# Fitting a helical minibinder to a DUF835 protein

How does a binder grip a surface that mixes oily rings with acidic side chains? Rings favor being covered, while carboxylates are costly to bury without a polar partner. Our target, a DUF835 domain-containing protein from Flavobacterium, presents both: W38, Y39 and F100 on loops, and E6, D93, D94 and E97 on helices.

Target sequence: MNLFEECIEVLGESARVLDKTETDIVFKKFENSVPITWYGRIDWENLNDFEEIQNSKEILNHIRAEDKCLVLWNDMSLPVIETTVASFLENIDDVLEVSFDTWLVVNSKNVIIEFFHDRLIKLVKTNYGLLG

Starting binder, 80 residues: SPPSPADKAEIKEIKAALVILEKRKKKLVKEADELLKEAAEAPEPNPALQAEIEEVKAEFDATKQLIFQLQQRLRELRRQ

In silico complex, binder last:
């Protein structure tokens, strides 16, 4: 069983796997919401008013545990999943192991969070509710 | 069960390699960014410069792939 399948198993009923069409729409909106570097990360140097977060639980200063969120893995072969912030945080190691870098998108709060493979966490508030 | 002495040695080697590869990855990003800035400031397209940029990007992709593979191996060793 690959890492994605293991992650989905751990999340269980809390996760909905988006189909290919939905996934493509989410990534298109994501790429239109923030500048992306040539190497596939958010271009934080060209953003104002982003925040660096010291540990994963601090995201709860900006979003709520019951909020729905989208998990975007930086791997073109993987679908987007929908879950809750609570379920994401409870299973964060399993989620983050699936890909080199991971994004969490919380449309209800207009928040995008980037989790780097080297454990850096950065958060930006967007001006638009973008992701479905 | 605890990892064997051989598994512990492999874990240590992987961790050391990851430190080196992360540093190389960061250096490659900086190098490519400097080359991209030079290309943007050039009065005319420079094929040699563009080839150099593509070479650095390829080295970055190879480094990223190796980091990911080593991270997966590390997780397998810890599950035993």
């Amino acid at each position: 069983m690959n890492l994605f399948e293991e992650c989905i198993e751990v999340l269980g009923e809390s996760a909905r796997v988006l189909d290919k069409t939905e996934t493509d729409i989410v990534f298109k909106k994501f790429e239109n919401s923030v500048p992306i570097t040539w190497y596939g990360r958010i271009d934080w140097e060209n953003l104002n008013d982003f925040e660096e977060i010291q540990n994963s639980k601090e995201i709860l200063n900006h979003i709520r545990a019951e909020d729905k969120c989208l998990v975007l893995w930086n791997d073109m072969s993987l679908p987007v999943i929908e879950t809750t912030v609570a379920s994401f945080l409870e299973n964060i190691d399993d989620v983050l192991e699936v890909s080199f870098d991971t994004w969490l998108v919380v449309n209800s709060k207009n928040v995008i969070i980037e989790f780097f493979h080297d454990r850096l966490i950065k958060l930006v508030k967007t001006n638009y509710g973008l992701l479905g | 069960s605890p990892p064997s002495p051989a598994d512990k040695a492999e874990i240590k080697e992987i961790k050391a390699a990851l430190v080196i590869l992360e540093k190389r990855k960061k250096k490659l990003v900086k190098e490519a960014d400097e080359l991209l800035k030079e290309a943007a400031e050039a009065p005319e397209p420079n094929p040699a410069l563009q080839a150099e940029i593509e070479e650095v990007k390829a080295e970055f992709d190879a480094t990223k792939q190796l980091i990911f593979q080593l991270q997966q191996r590390l997780r397998e060793l810890r599950r035993q």

The binder meets this site with two helices. Every structure and outcome here is computed rather than measured, so the predicted effects on binding may be mistaken. Edits are always to the binder, and each mutant is compared with the baseline, the best design so far.

## I67T

I67T ranks about level with the baseline, which stays. On the second helix, threonine touches target F100 as isoleucine does, suggesting that this contact tolerates a smaller, more polar side chain.

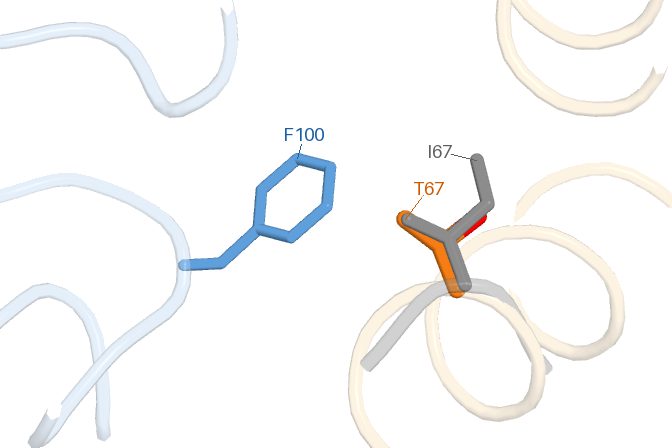
I67T beside target F100, with the old side chain in gray, the new one in orange and target residues in blue. Dashes in these pictures mark polar contacts in a single prediction; the description keeps to bonds found in a majority of the models.

## F60W, F68H and R75F

Together, F60W, F68H and R75F underperform in silico. The original residues cover target W38 and Y39, the stretch from V98 to F100, and E97, respectively. The mutant cannot be placed reliably, so its contacts are unknown.

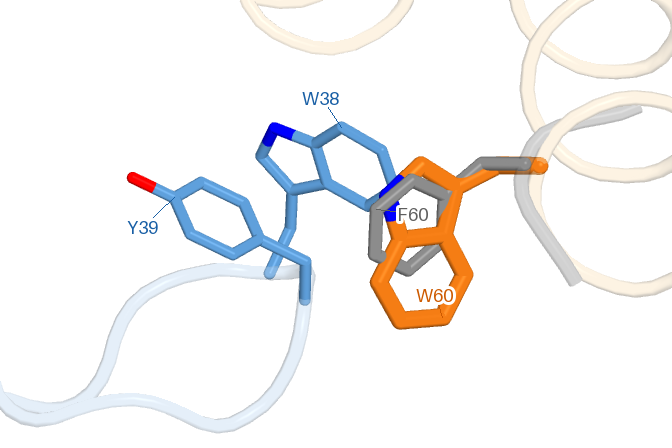
F60W near target W38 and Y39, overlaid on the baseline's pose.

## K57E, F68Y and Q71N

K57E, F68Y and Q71N also rank worse. In the baseline, K57 rests on target W38, F68 reaches target F100, and Q71 grazes target H117. The mutant's position is again too uncertain to explain the loss.

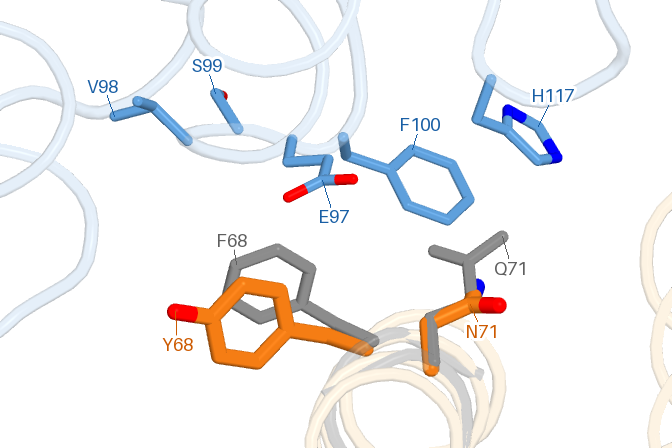
F68Y and Q71N near target E97 to F100 and H117, overlaid on the baseline's pose.

## K25Y and R75Y

K25Y with R75Y outperforms the baseline in silico and replaces it. On the first helix, K25 touches only target F100, whereas tyrosine also reaches F116 and H117. Y75 gives up arginine's hydrogen bond to the target's E97 backbone but lies against D93 and E97. Broader packing by the rings may explain the gain, though we cannot divide the credit.

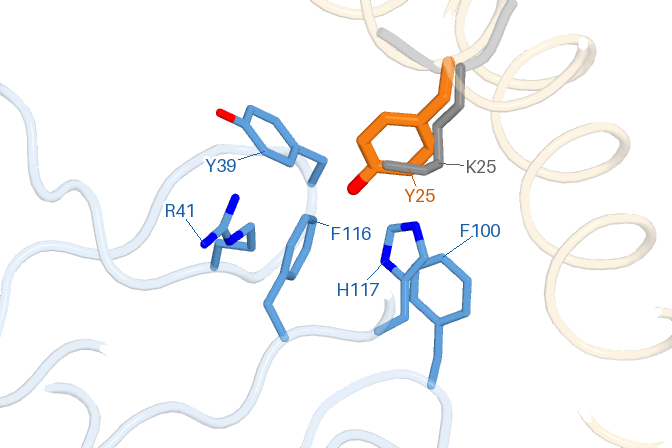
K25Y among target F100, F116 and H117.

## L36Q, F60L and F68Q

Combining L36Q, F60L and F68Q gives a worse ranking. Positions 36 and 60 keep their partners, but Q68 loses target S99, and binder D33 loses its hydrogen bond to target W38. Less nonpolar surface against the target's rings is a plausible cost.

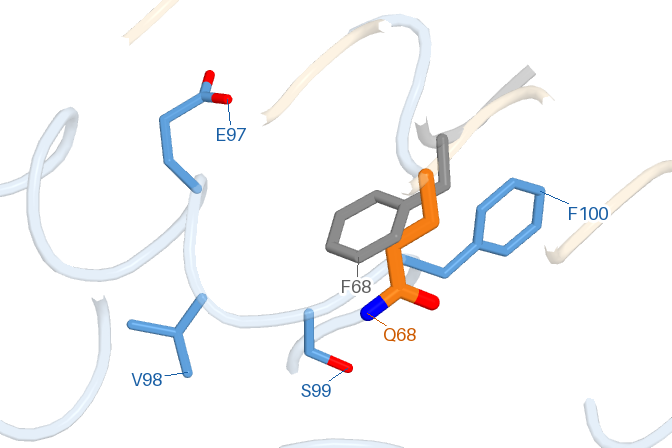
F68Q beside target E97 to F100.

## Y25T and L36F

Y25T plus L36F underperforms in silico. F36 meets target W38 as leucine does, but T25 loses tyrosine's hold on target F100, F116 and H117. Threonine is probably too short, although L36F may contribute.

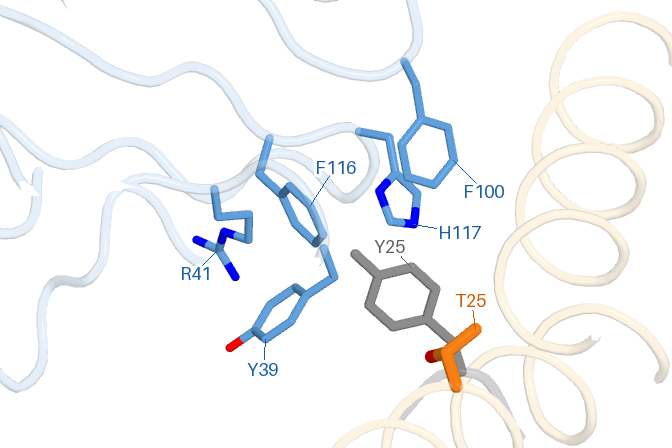
Y25T near target F100, F116 and H117.

## A32G

A32G ranks better and becomes the baseline. Alanine's methyl group rests on target W38, while glycine hardly reaches it. Glycine also tends to destabilize helices. Perhaps the ring gains room, but the contacts alone do not explain the improvement.

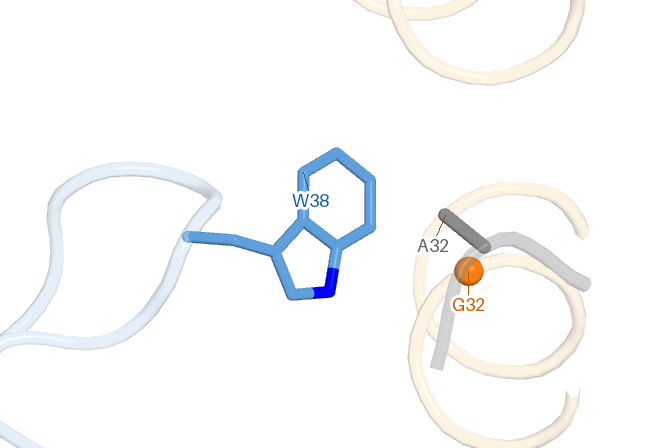
A32G next to target W38.

## V29I, K64M and I67Y

With V29I, K64M and I67Y, the ranking becomes far worse. Position 29 still touches target Y39, and positions 64 and 67 still touch target F100. Added bulk might strain the fit, but these unchanged partners reveal no clear cause.

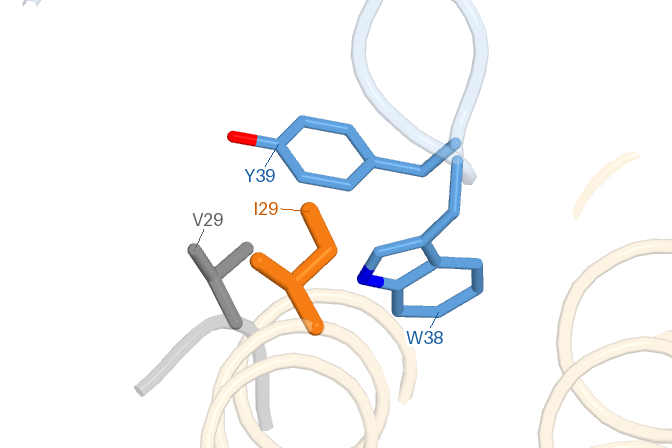
V29I beside target W38 and Y39.

## K57L, K64E and I67L

The mutant carrying K57L, K64E and I67L underperforms in silico. Position 57 stays on target W38, and the other two stay on target F100. However, E64 puts a negative charge near target D101, a possible source of repulsion.

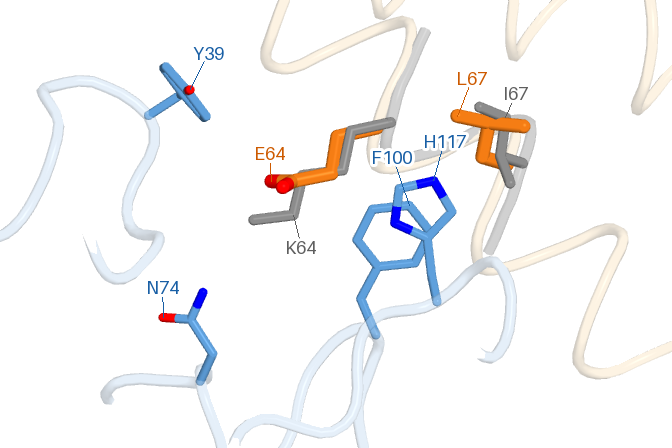
K64E and I67L around target F100.

## P43G, F60W and E76L

P43G, F60W and E76L together outperform the baseline in silico, and all are carried forward. W60 offers target W38 and Y39 a larger ring than phenylalanine does. Loop position 43 stays out of contact, L76 newly brushes target L3, and binder Q72 gains a hydrogen bond to the target's E97 backbone. F60W also appears in an earlier losing mutant, so its own contribution remains uncertain.

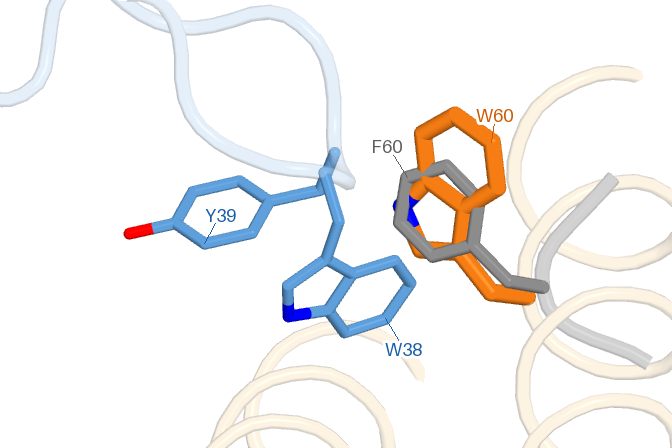
F60W against target W38 and Y39.

## D61A and A62T

D61A and A62T leave the ranking essentially unchanged and are not kept. Neither second-helix position makes lasting contact with the target, before or after.

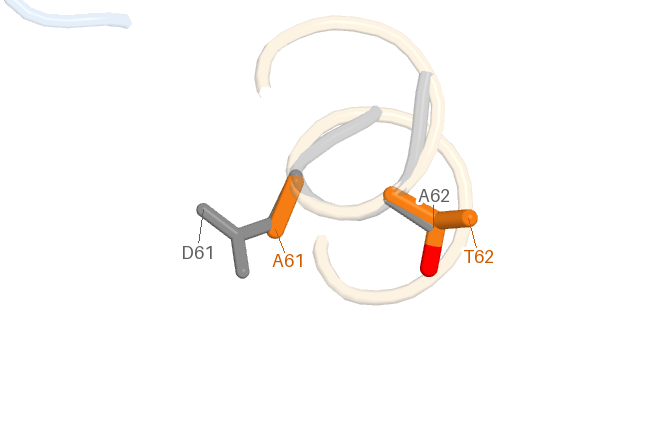
D61A and A62T, with no target residue near enough to draw.

## D33Y, Y75F and R79K

D33Y, Y75F and R79K rank far worse. Y33 trades a hydrogen bond to target W38 for packing on W38 and Y39. F75 keeps tyrosine's packing but lacks the hydroxyl that by now bonds to target D94. At position 79, the salt bridge moves from target E6 to D94. Losing these polar anchors may outweigh the added packing.

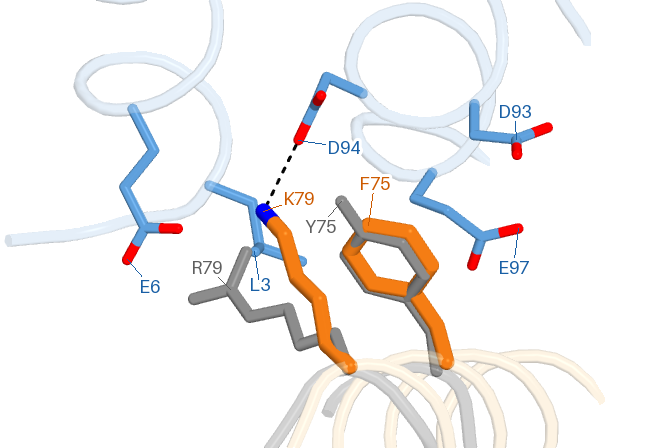
Y75F and R79K near target L3, E6, D93, D94 and E97.

## F68E

F68E alone underperforms in silico. Glutamate keeps target S99 and F100 and hydrogen-bonds to the F100 backbone, but loses V98. We can infer that phenylalanine's nonpolar ring suits this spot better, consistent with the other, more polar replacements tried here.

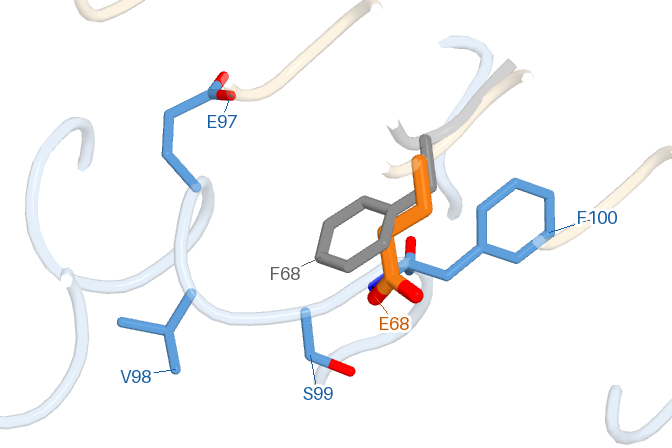
F68E beside target E97 to F100.

## A42L

A42L makes no real difference to the ranking, and the baseline stands. At the end of the first helix, neither side chain engages the target.

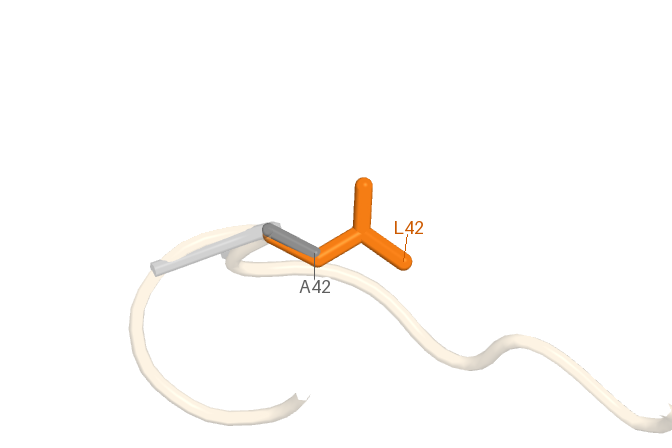
A42L, with no target residue within drawing range.

## D33F, L36R and Q72E

The combination of D33F, L36R and Q72E ranks far worse. It replaces D33 and L36, both partners of target W38, and puts an acid where Q72 bonds to the target's E97 backbone. Repulsion is conceivable, but the mutant has no dependable placement to check.

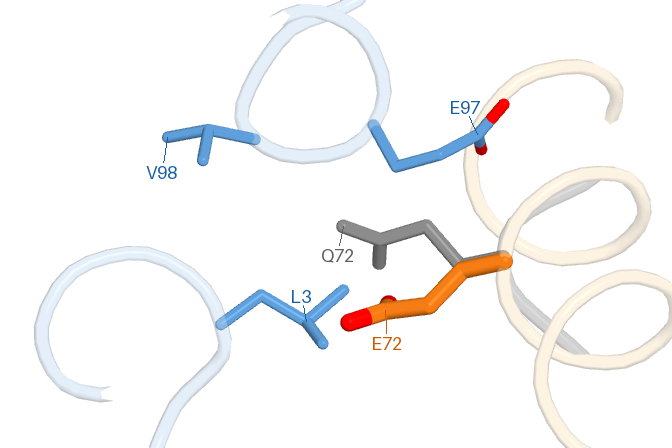
Q72E near target L3, E97 and V98, overlaid on the baseline's pose.

## Y75D

On its own, Y75D underperforms by a wide margin in silico. Tyrosine's packing on target L3, D93 and E97 disappears, along with its hydrogen bond to D94, and aspartate sits near the like-charged E97. Binder R79 gains salt bridges to target D94 and E97, which apparently cannot compensate.

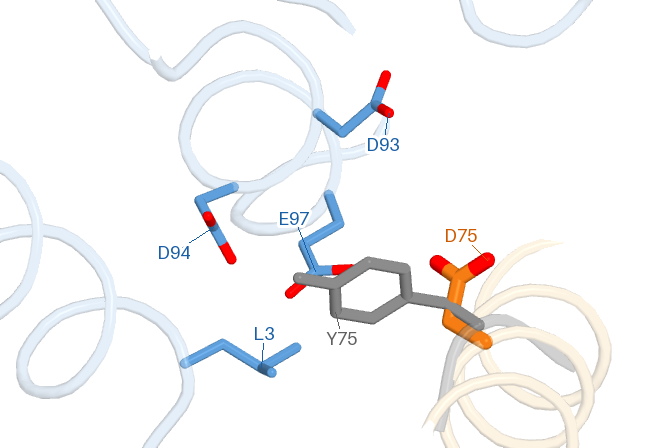
Y75D facing target L3, D93, D94 and E97.

## Y25S, Q71L and Q72H

A worse ranking follows Y25S, Q71L and Q72H. Like threonine, S25 falls away from target F100, F116 and H117. L71 and H72 touch target H117 and L3, respectively, but lose the glutamines' hydrogen bonds to the target backbone. Any of these losses could matter.

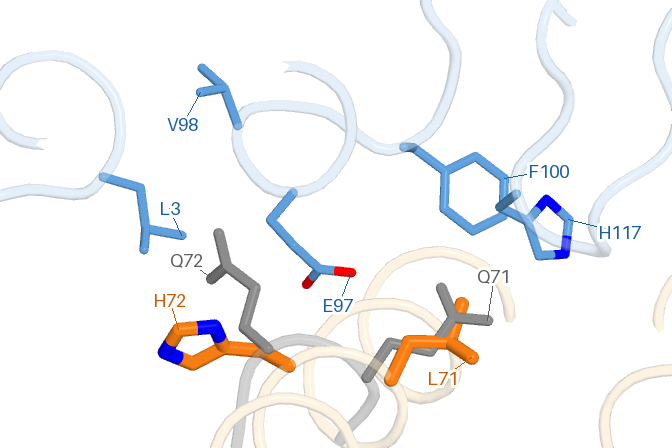
Q72H and Q71L near target L3, E97 and H117.

## F68H, Y75R and R79K

F68H, Y75R and R79K underperform in silico. H68 bonds to the target's E97 backbone but loses V98. R75 forms salt bridges with target D93, D94 and E97 but loses L3, while K79 bridges target E6 and D94. The extra charge pairs seem not to repay the lost nonpolar contact, perhaps because water competes for them.

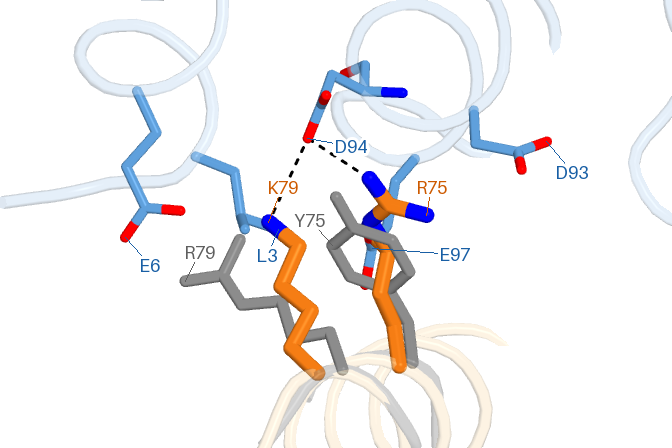
Y75R and R79K among target L3, E6, D93, D94 and E97.

## K25Y, A32G, P43G, F60W, R75Y and E76L

These edits make up the best design, which ranks far better than the start and has a confidently predicted interface.

Final sequence: SPPSPADKAEIKEIKAALVILEKRYKKLVKEGDELLKEAAEAGEPNPALQAEIEEVKAEWDATKQLIFQLQQRLYLLRRQ

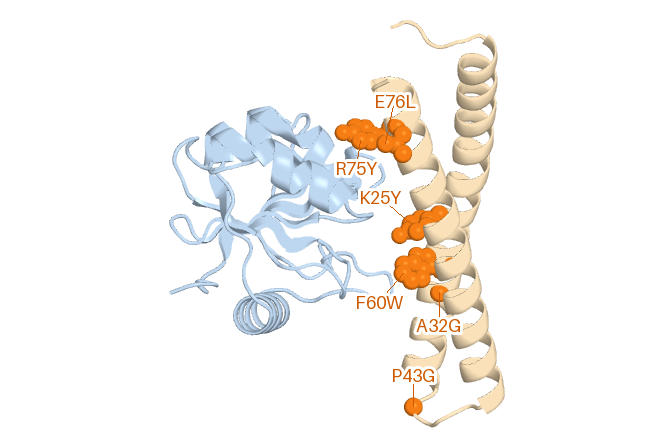
The final complex, with the target in pale blue, the binder in pale orange and the changed side chains as orange spheres.

So what does this target want? The predictions favor aromatic cover for its loops: binder Y25 on target F100, F116 and H117, W60 on target W38 and Y39, and F68 on target V98 to F100. Around these, binder V29, L36, K57, K64 and I67 supply further packing, and glycine is preferred to alanine at 32.

At the acidic patch, the predictions favor tyrosine at binder position 75, which can both pack and donate a hydrogen bond. The best design also keeps polar links from binder E22 and Q71 to target H117, D33 to target W38, Q72 to target E97, and R79 to target E6.

The clearest things to avoid are acids at binder positions 68 and 75, each tested alone. Short side chains at 25, an acid at 64, and aromatics replacing D33 also look unfavorable, though that evidence comes from combined edits.